# An Antibody Fv Against a Bacterial BLUF Domain-Containing Protein

The surface that this antibody covers on its target, a bacterial BLUF domain-containing protein, has a mixed character. Helices present patches of leucine and alanine, a strand offers backbone groups for hydrogen bonding, and neighbouring loops carry acidic side chains.

Target sequence: MHSYTDTSRLRGRAVLYRLIYAAETVGSTGASTLSLAQILGAATVNNRRDNITSAVMFHDGWCLQGIEGSRQDVDRLMRRIRDDRRLNNIRIVSDKPVAERRFPEPMGLCDDPCAMMKAIGLTNMAQITAYHADRIVELKQAA

Starting design: VH: DVQLQESGPSLVKPSQTLSLTCSVTGDSLLFRRWSWIRKFPGNRLEYMGFVYYSGSAYYNPSLKSRISITRDTSKNQYYLDLNSVTTEDTATYYCANRSLSYWGQGTLVTVSA VL: DIVLTQSPATLSVTPGNSVSLSCRASQSVEILLHWYQQKSHESPRLLIKYASVLSSGIPSRFSGSGSGTDFTLSINSVETEDFGMYFCQQGKSKNLTFGGGTKLEIK

Binder residues are marked HC (heavy chain) or LC (light chain) and numbered sequentially along each chain. All structures and binding effects here are computed predictions, not experimental findings. Each round mutates the working design, the best so far, and is judged against it.

## The helical patches

Round 1 combines HC phenylalanine 31 to tryptophan, LC tyrosine 50 to methionine and LC lysine 94 to glutamine. In this model, the mutations appear to leave the binder far worse at binding. LC Tyr50 lies against target Ala115, Met116, Ala119 and Leu139, whereas methionine only grazes Ala115. The binder shifts, HC residue 31 loses its backbone hydrogen bond to target Leu109, and HC Ser99 lets go of target Asp111. LC residue 94 makes no lasting contact in either form.

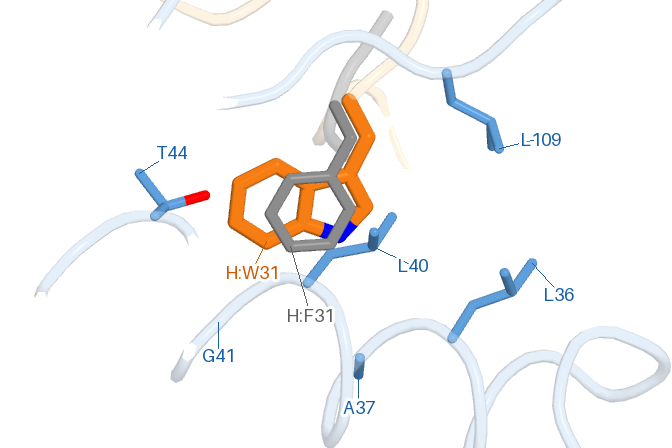
HC phenylalanine 31 to tryptophan, with the old side chain gray, the new one orange and target residues, including Leu40, Gly41 and Leu109, blue. Throughout, dashed lines are the polar contacts of just the one model drawn; the text goes by what most predictions agree on, which may be fewer bonds.

In round 2, the binder carrying only HC phenylalanine 31 to tryptophan roughly matches the working design in predicted binding. The larger ring keeps target Leu40 and trades Gly41 for Leu36, while the backbone bond to target Leu109 survives. Round 1's loss therefore probably involves the LC mutations, most plausibly the removal of Tyr50. Neither variant is kept.

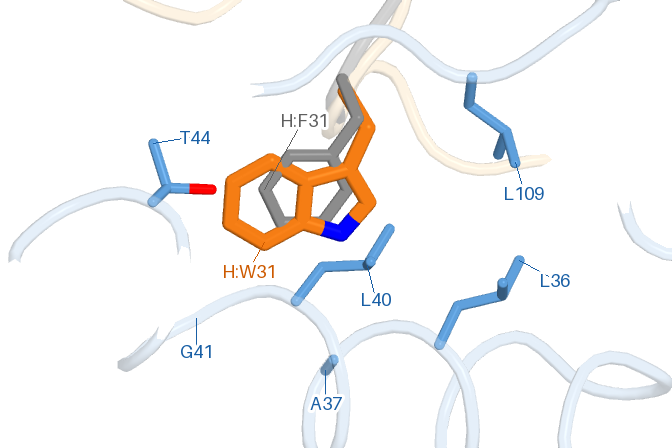
HC phenylalanine 31 to tryptophan, beside target Leu36, Leu40 and Leu109.

## The acidic loops

In round 3, computed binding after HC asparagine 97 to leucine remains comparable. Leucine rests against target Asp111, which asparagine hardly reaches, but HC Ser99 loses a hydrogen bond to that same aspartate. The two effects may cancel, and asparagine stays.

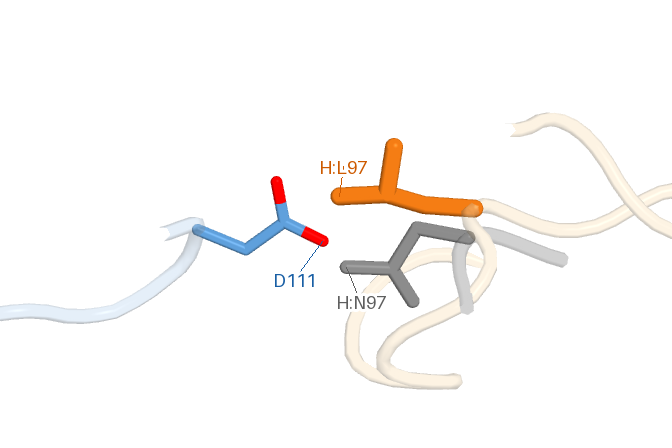
HC asparagine 97 to leucine, beside target Asp111.

Under round 4's mutation, HC serine 99 to aspartate, the modelled interface becomes neither stronger nor weaker. Serine's hydrogen bonds to target Asp111 give way to a negative charge near both Asp111 and Asp112, normally an unfavorable exchange. A new hydrogen bond from HC Ser56 to target Glu105 may compensate. The mutation is set aside.

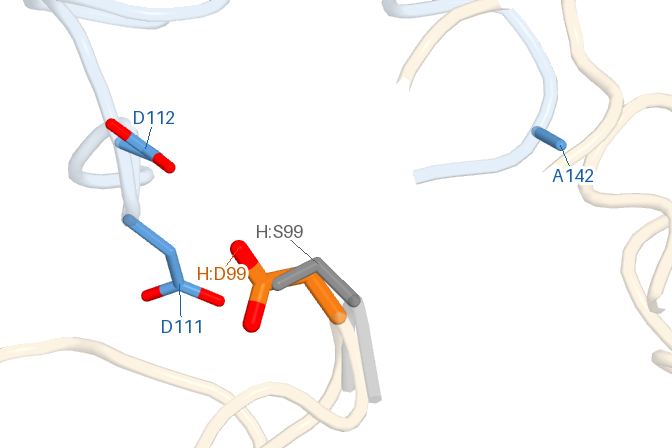
HC serine 99 to aspartate, near target Asp111 and Asp112.

In round 5, HC tyrosine 52 to phenylalanine is expected to leave binding about as it is. Removing the hydroxyl costs a hydrogen bond to the backbone of target Met107, but the ring still leans on Glu105. Meanwhile, HC Arg33 gains a salt bridge to target Glu105 and LC Lys49 meets target Ala115, possibly offsetting the loss. Tyrosine is retained.

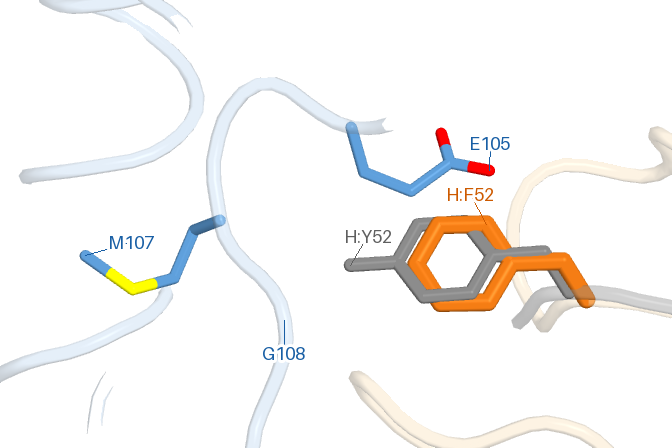
HC tyrosine 52 to phenylalanine, with target Glu105, Met107 and Gly108.

## Around target Leu139 and Leu40

In round 6, given LC leucine 32 to tyrosine, predicted binding drops sharply. Leucine makes a nonpolar contact with target Leu139. The variant cannot be placed reliably on the target, so its contacts offer no explanation, although a longer, rigid side chain may simply not fit. Leucine stays.

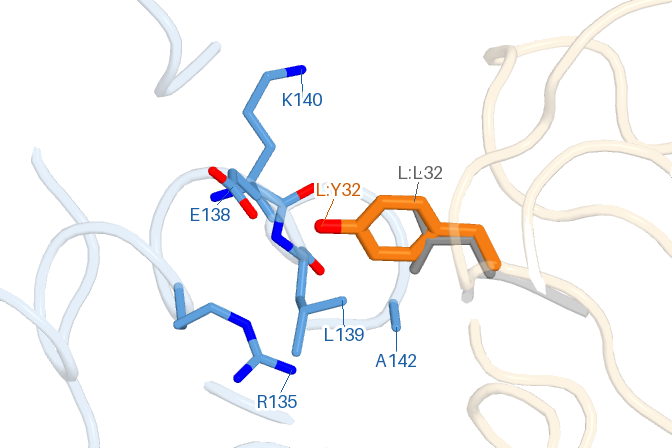
LC leucine 32 to tyrosine, overlaid on the working design's pose near target Glu138, Leu139 and Lys140.

In round 7, HC phenylalanine 31 to proline appears to leave the modelled binder worse at binding. Proline still touches target Leu40, but loses Gly41 and the backbone bond to Leu109. HC Arg32 also leaves target Leu109, and HC Ser99 loses its backbone bond to target Asp111. Proline restricts the backbone and has no amide hydrogen, so it probably disturbs the loop's fit. It is discarded.

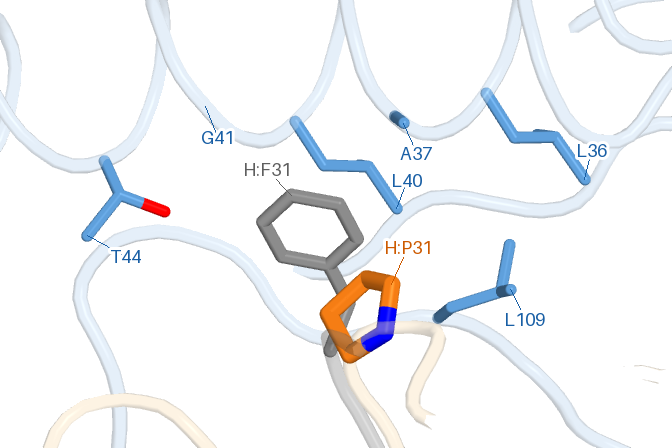
HC phenylalanine 31 to proline, beside target Leu40, Gly41 and Leu109.

Round 8's binder carries HC serine 28 to aspartate, HC phenylalanine 31 to serine and LC tyrosine 50 to lysine, and falls far below the working design in predicted binding. No dependable bound arrangement emerges. HC Ser28 only brushes target Thr33, but the two rings cover nonpolar patches, so replacing both with polar side chains is a plausible, though unisolated, cause. The starting sequence remains the working design.

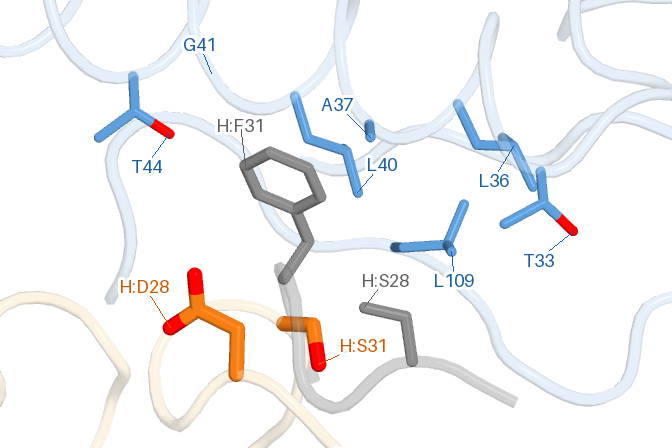
HC phenylalanine 31 to serine and HC serine 28 to aspartate, with target Thr33, Leu40 and Leu109.

## The strand and its neighbours

In round 9, computed binding after HC tyrosine 53 to glutamine improves. Tyrosine hydrogen-bonds to target Thr44. Glutamine instead lies against target Glu105, bonds to it through its own backbone, and reaches the backbone of target Leu109 with its side chain. A flexible amide seems well suited to this exposed strand.

Nearby contacts rearrange. HC Phe31 gives up target Gly41 and its bond to Leu109 while gaining Thr33 and Leu36. HC Arg32 leaves target Leu109, and HC Tyr52 gains target Pro104. HC Gln53 joins the working design.

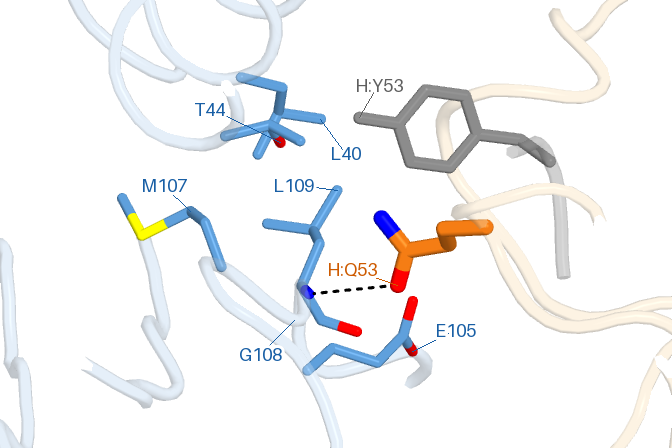
HC tyrosine 53 to glutamine, among target Thr44, Glu105, Met107 and Leu109.

Under HC arginine 33 to proline, in round 10, the predicted interface grows neither stronger nor weaker. Arginine contacts target Glu105 and bonds to the backbone of Ala143, whereas proline has no consistent partner. Either those contacts contribute little, or a new one between LC Lys49 and target Asp112 makes up for them. Arginine stays.

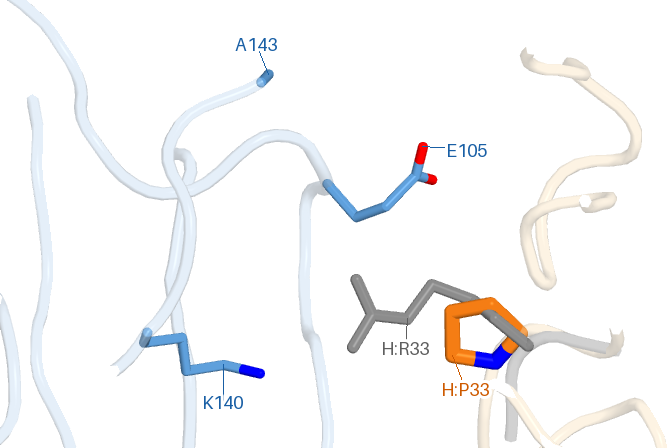
HC arginine 33 to proline, with target Glu105, Lys140 and Ala143.

## The edges of the interface

In round 11, LC glutamate 30 to aspartate is expected to improve binding. Glutamate merely skims target Glu138. The shorter aspartate forms a salt bridge with target Arg135, which apparently outweighs both the nearby negative charge of Glu138 and the lost contact between LC Tyr50 and target Leu139. The charge is unchanged, so its placement is probably what matters. LC Asp30 is carried forward.

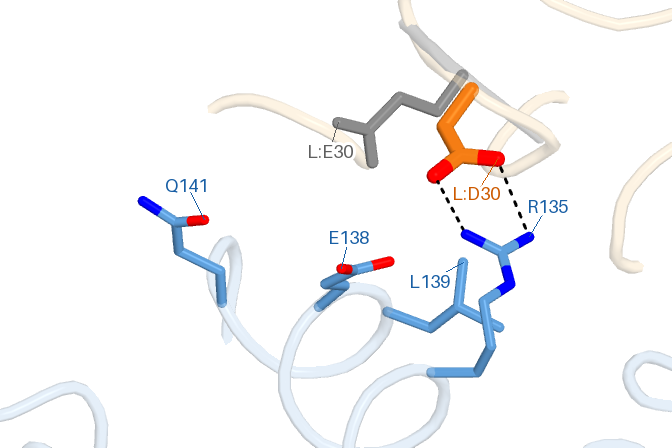
LC glutamate 30 to aspartate, near target Arg135, Glu138 and Leu139.

In round 12, given HC leucine 29 to isoleucine, HC leucine 30 to phenylalanine and HC serine 101 to asparagine, predicted binding stays about level. HC residue 29 still has no stable partner, HC residue 30 moves its glancing contact from target Leu40 to Thr44, and HC Asn101 just reaches target Asp112. HC Arg33 also comes near the like-charged target Lys140. Little new packing forms, and none of the mutations is kept.

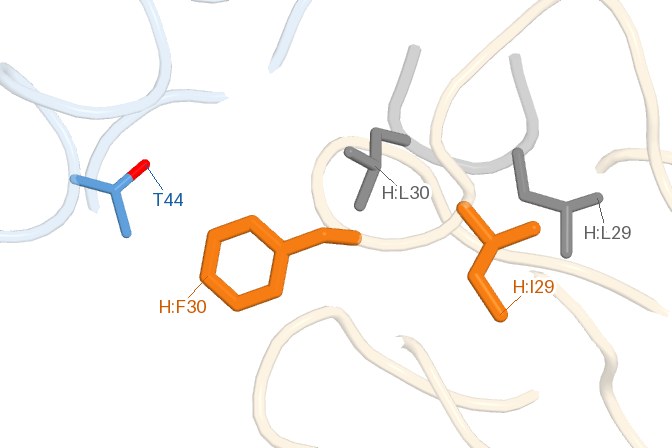
HC leucine 30 to phenylalanine and HC leucine 29 to isoleucine, with target Thr44.

In round 13, LC lysine 92 to arginine appears, in the model, to leave binding no better or worse. Lysine grazes target Ala142, and arginine grazes Gln141 as well. Both charge and loose contact are preserved, which fits the outcome. Lysine stays.

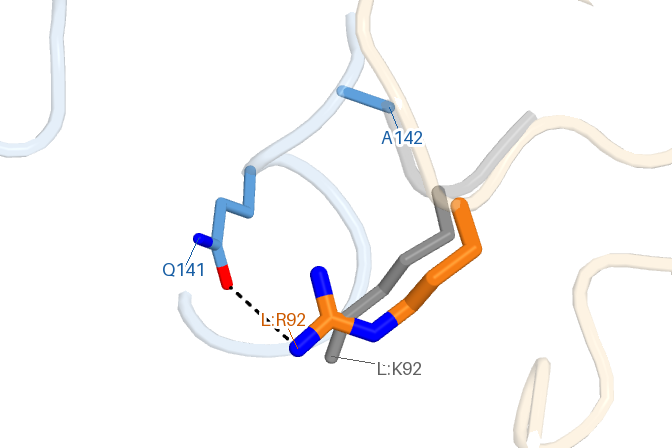
LC lysine 92 to arginine, beside target Gln141 and Ala142.

## The helix facing HC CDR1

Round 14's binder carries HC serine 28 to phenylalanine, HC leucine 30 to phenylalanine and HC phenylalanine 31 to leucine, and outperforms the working design in predicted binding. Beforehand, HC Phe31 covers target Thr33, Leu36, Ala37 and Leu40, while the other two positions make little or no contact. Afterward, HC Phe28 covers target Thr33 and Ala37, HC Phe30 also meets Ala37, and HC Leu31 holds target Leu36 and Leu40. Spreading nonpolar contact along the helix probably helps, though no single mutation can be credited. All three are kept.

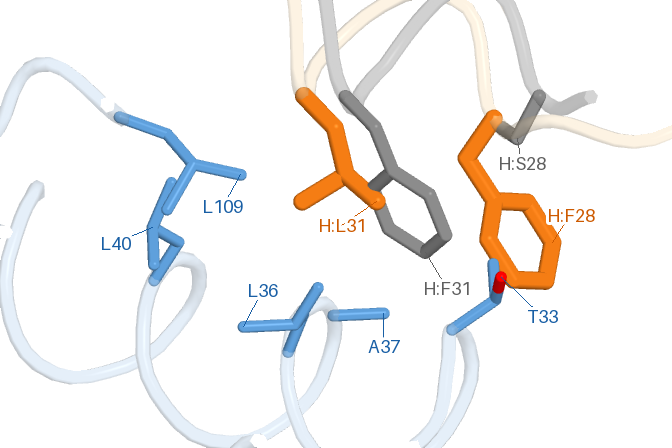
HC phenylalanine 31 to leucine and HC serine 28 to phenylalanine, along target Thr33, Leu36, Ala37 and Leu40.

## The whole interface

The best design overall carries HC Phe28, Phe30, Leu31 and Gln53, together with LC Asp30. It is predicted to bind far better than the starting design, and its interface is modelled with confidence.

Final design: VH: DVQLQESGPSLVKPSQTLSLTCSVTGDFLFLRRWSWIRKFPGNRLEYMGFVYQSGSAYYNPSLKSRISITRDTSKNQYYLDLNSVTTEDTATYYCANRSLSYWGQGTLVTVSA VL: DIVLTQSPATLSVTPGNSVSLSCRASQSVDILLHWYQQKSHESPRLLIKYASVLSSGIPSRFSGSGSGTDFTLSINSVETEDFGMYFCQQGKSKNLTFGGGTKLEIK

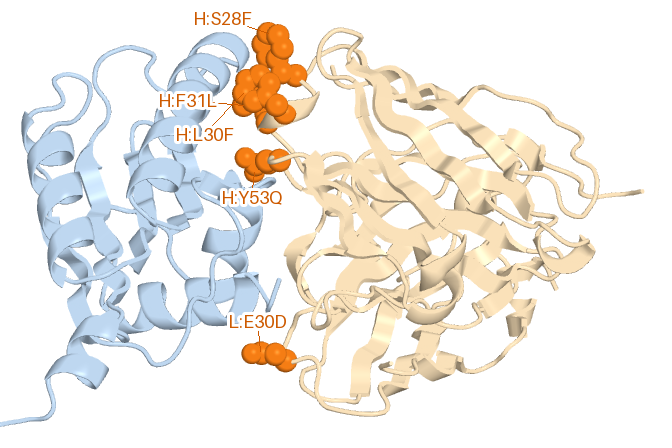
The final complex, with the target pale blue, the binder pale orange and side chains that differ from the start as orange spheres.

The predictions favor hydrophobic side chains at HC 28, 30 and 31 together, facing the target helix from Thr33 to Leu40. They favor glutamine at HC 53 to hydrogen-bond with the target backbone at Met107 and Leu109, and a short acid at LC 30 to pair with target Arg135. They also support keeping LC Leu32 against target Leu139 and, less directly, LC Tyr50 over target Ala115, Met116 and Ala119. HC Arg32 and Ser99 supply polar contacts to target Asp111, although the serine appears replaceable.

The same predictions argue against proline at HC 31, tyrosine at LC 32, and polar replacements at HC 31 and LC 50 together. They suggest little benefit from mutations that add only glancing contacts.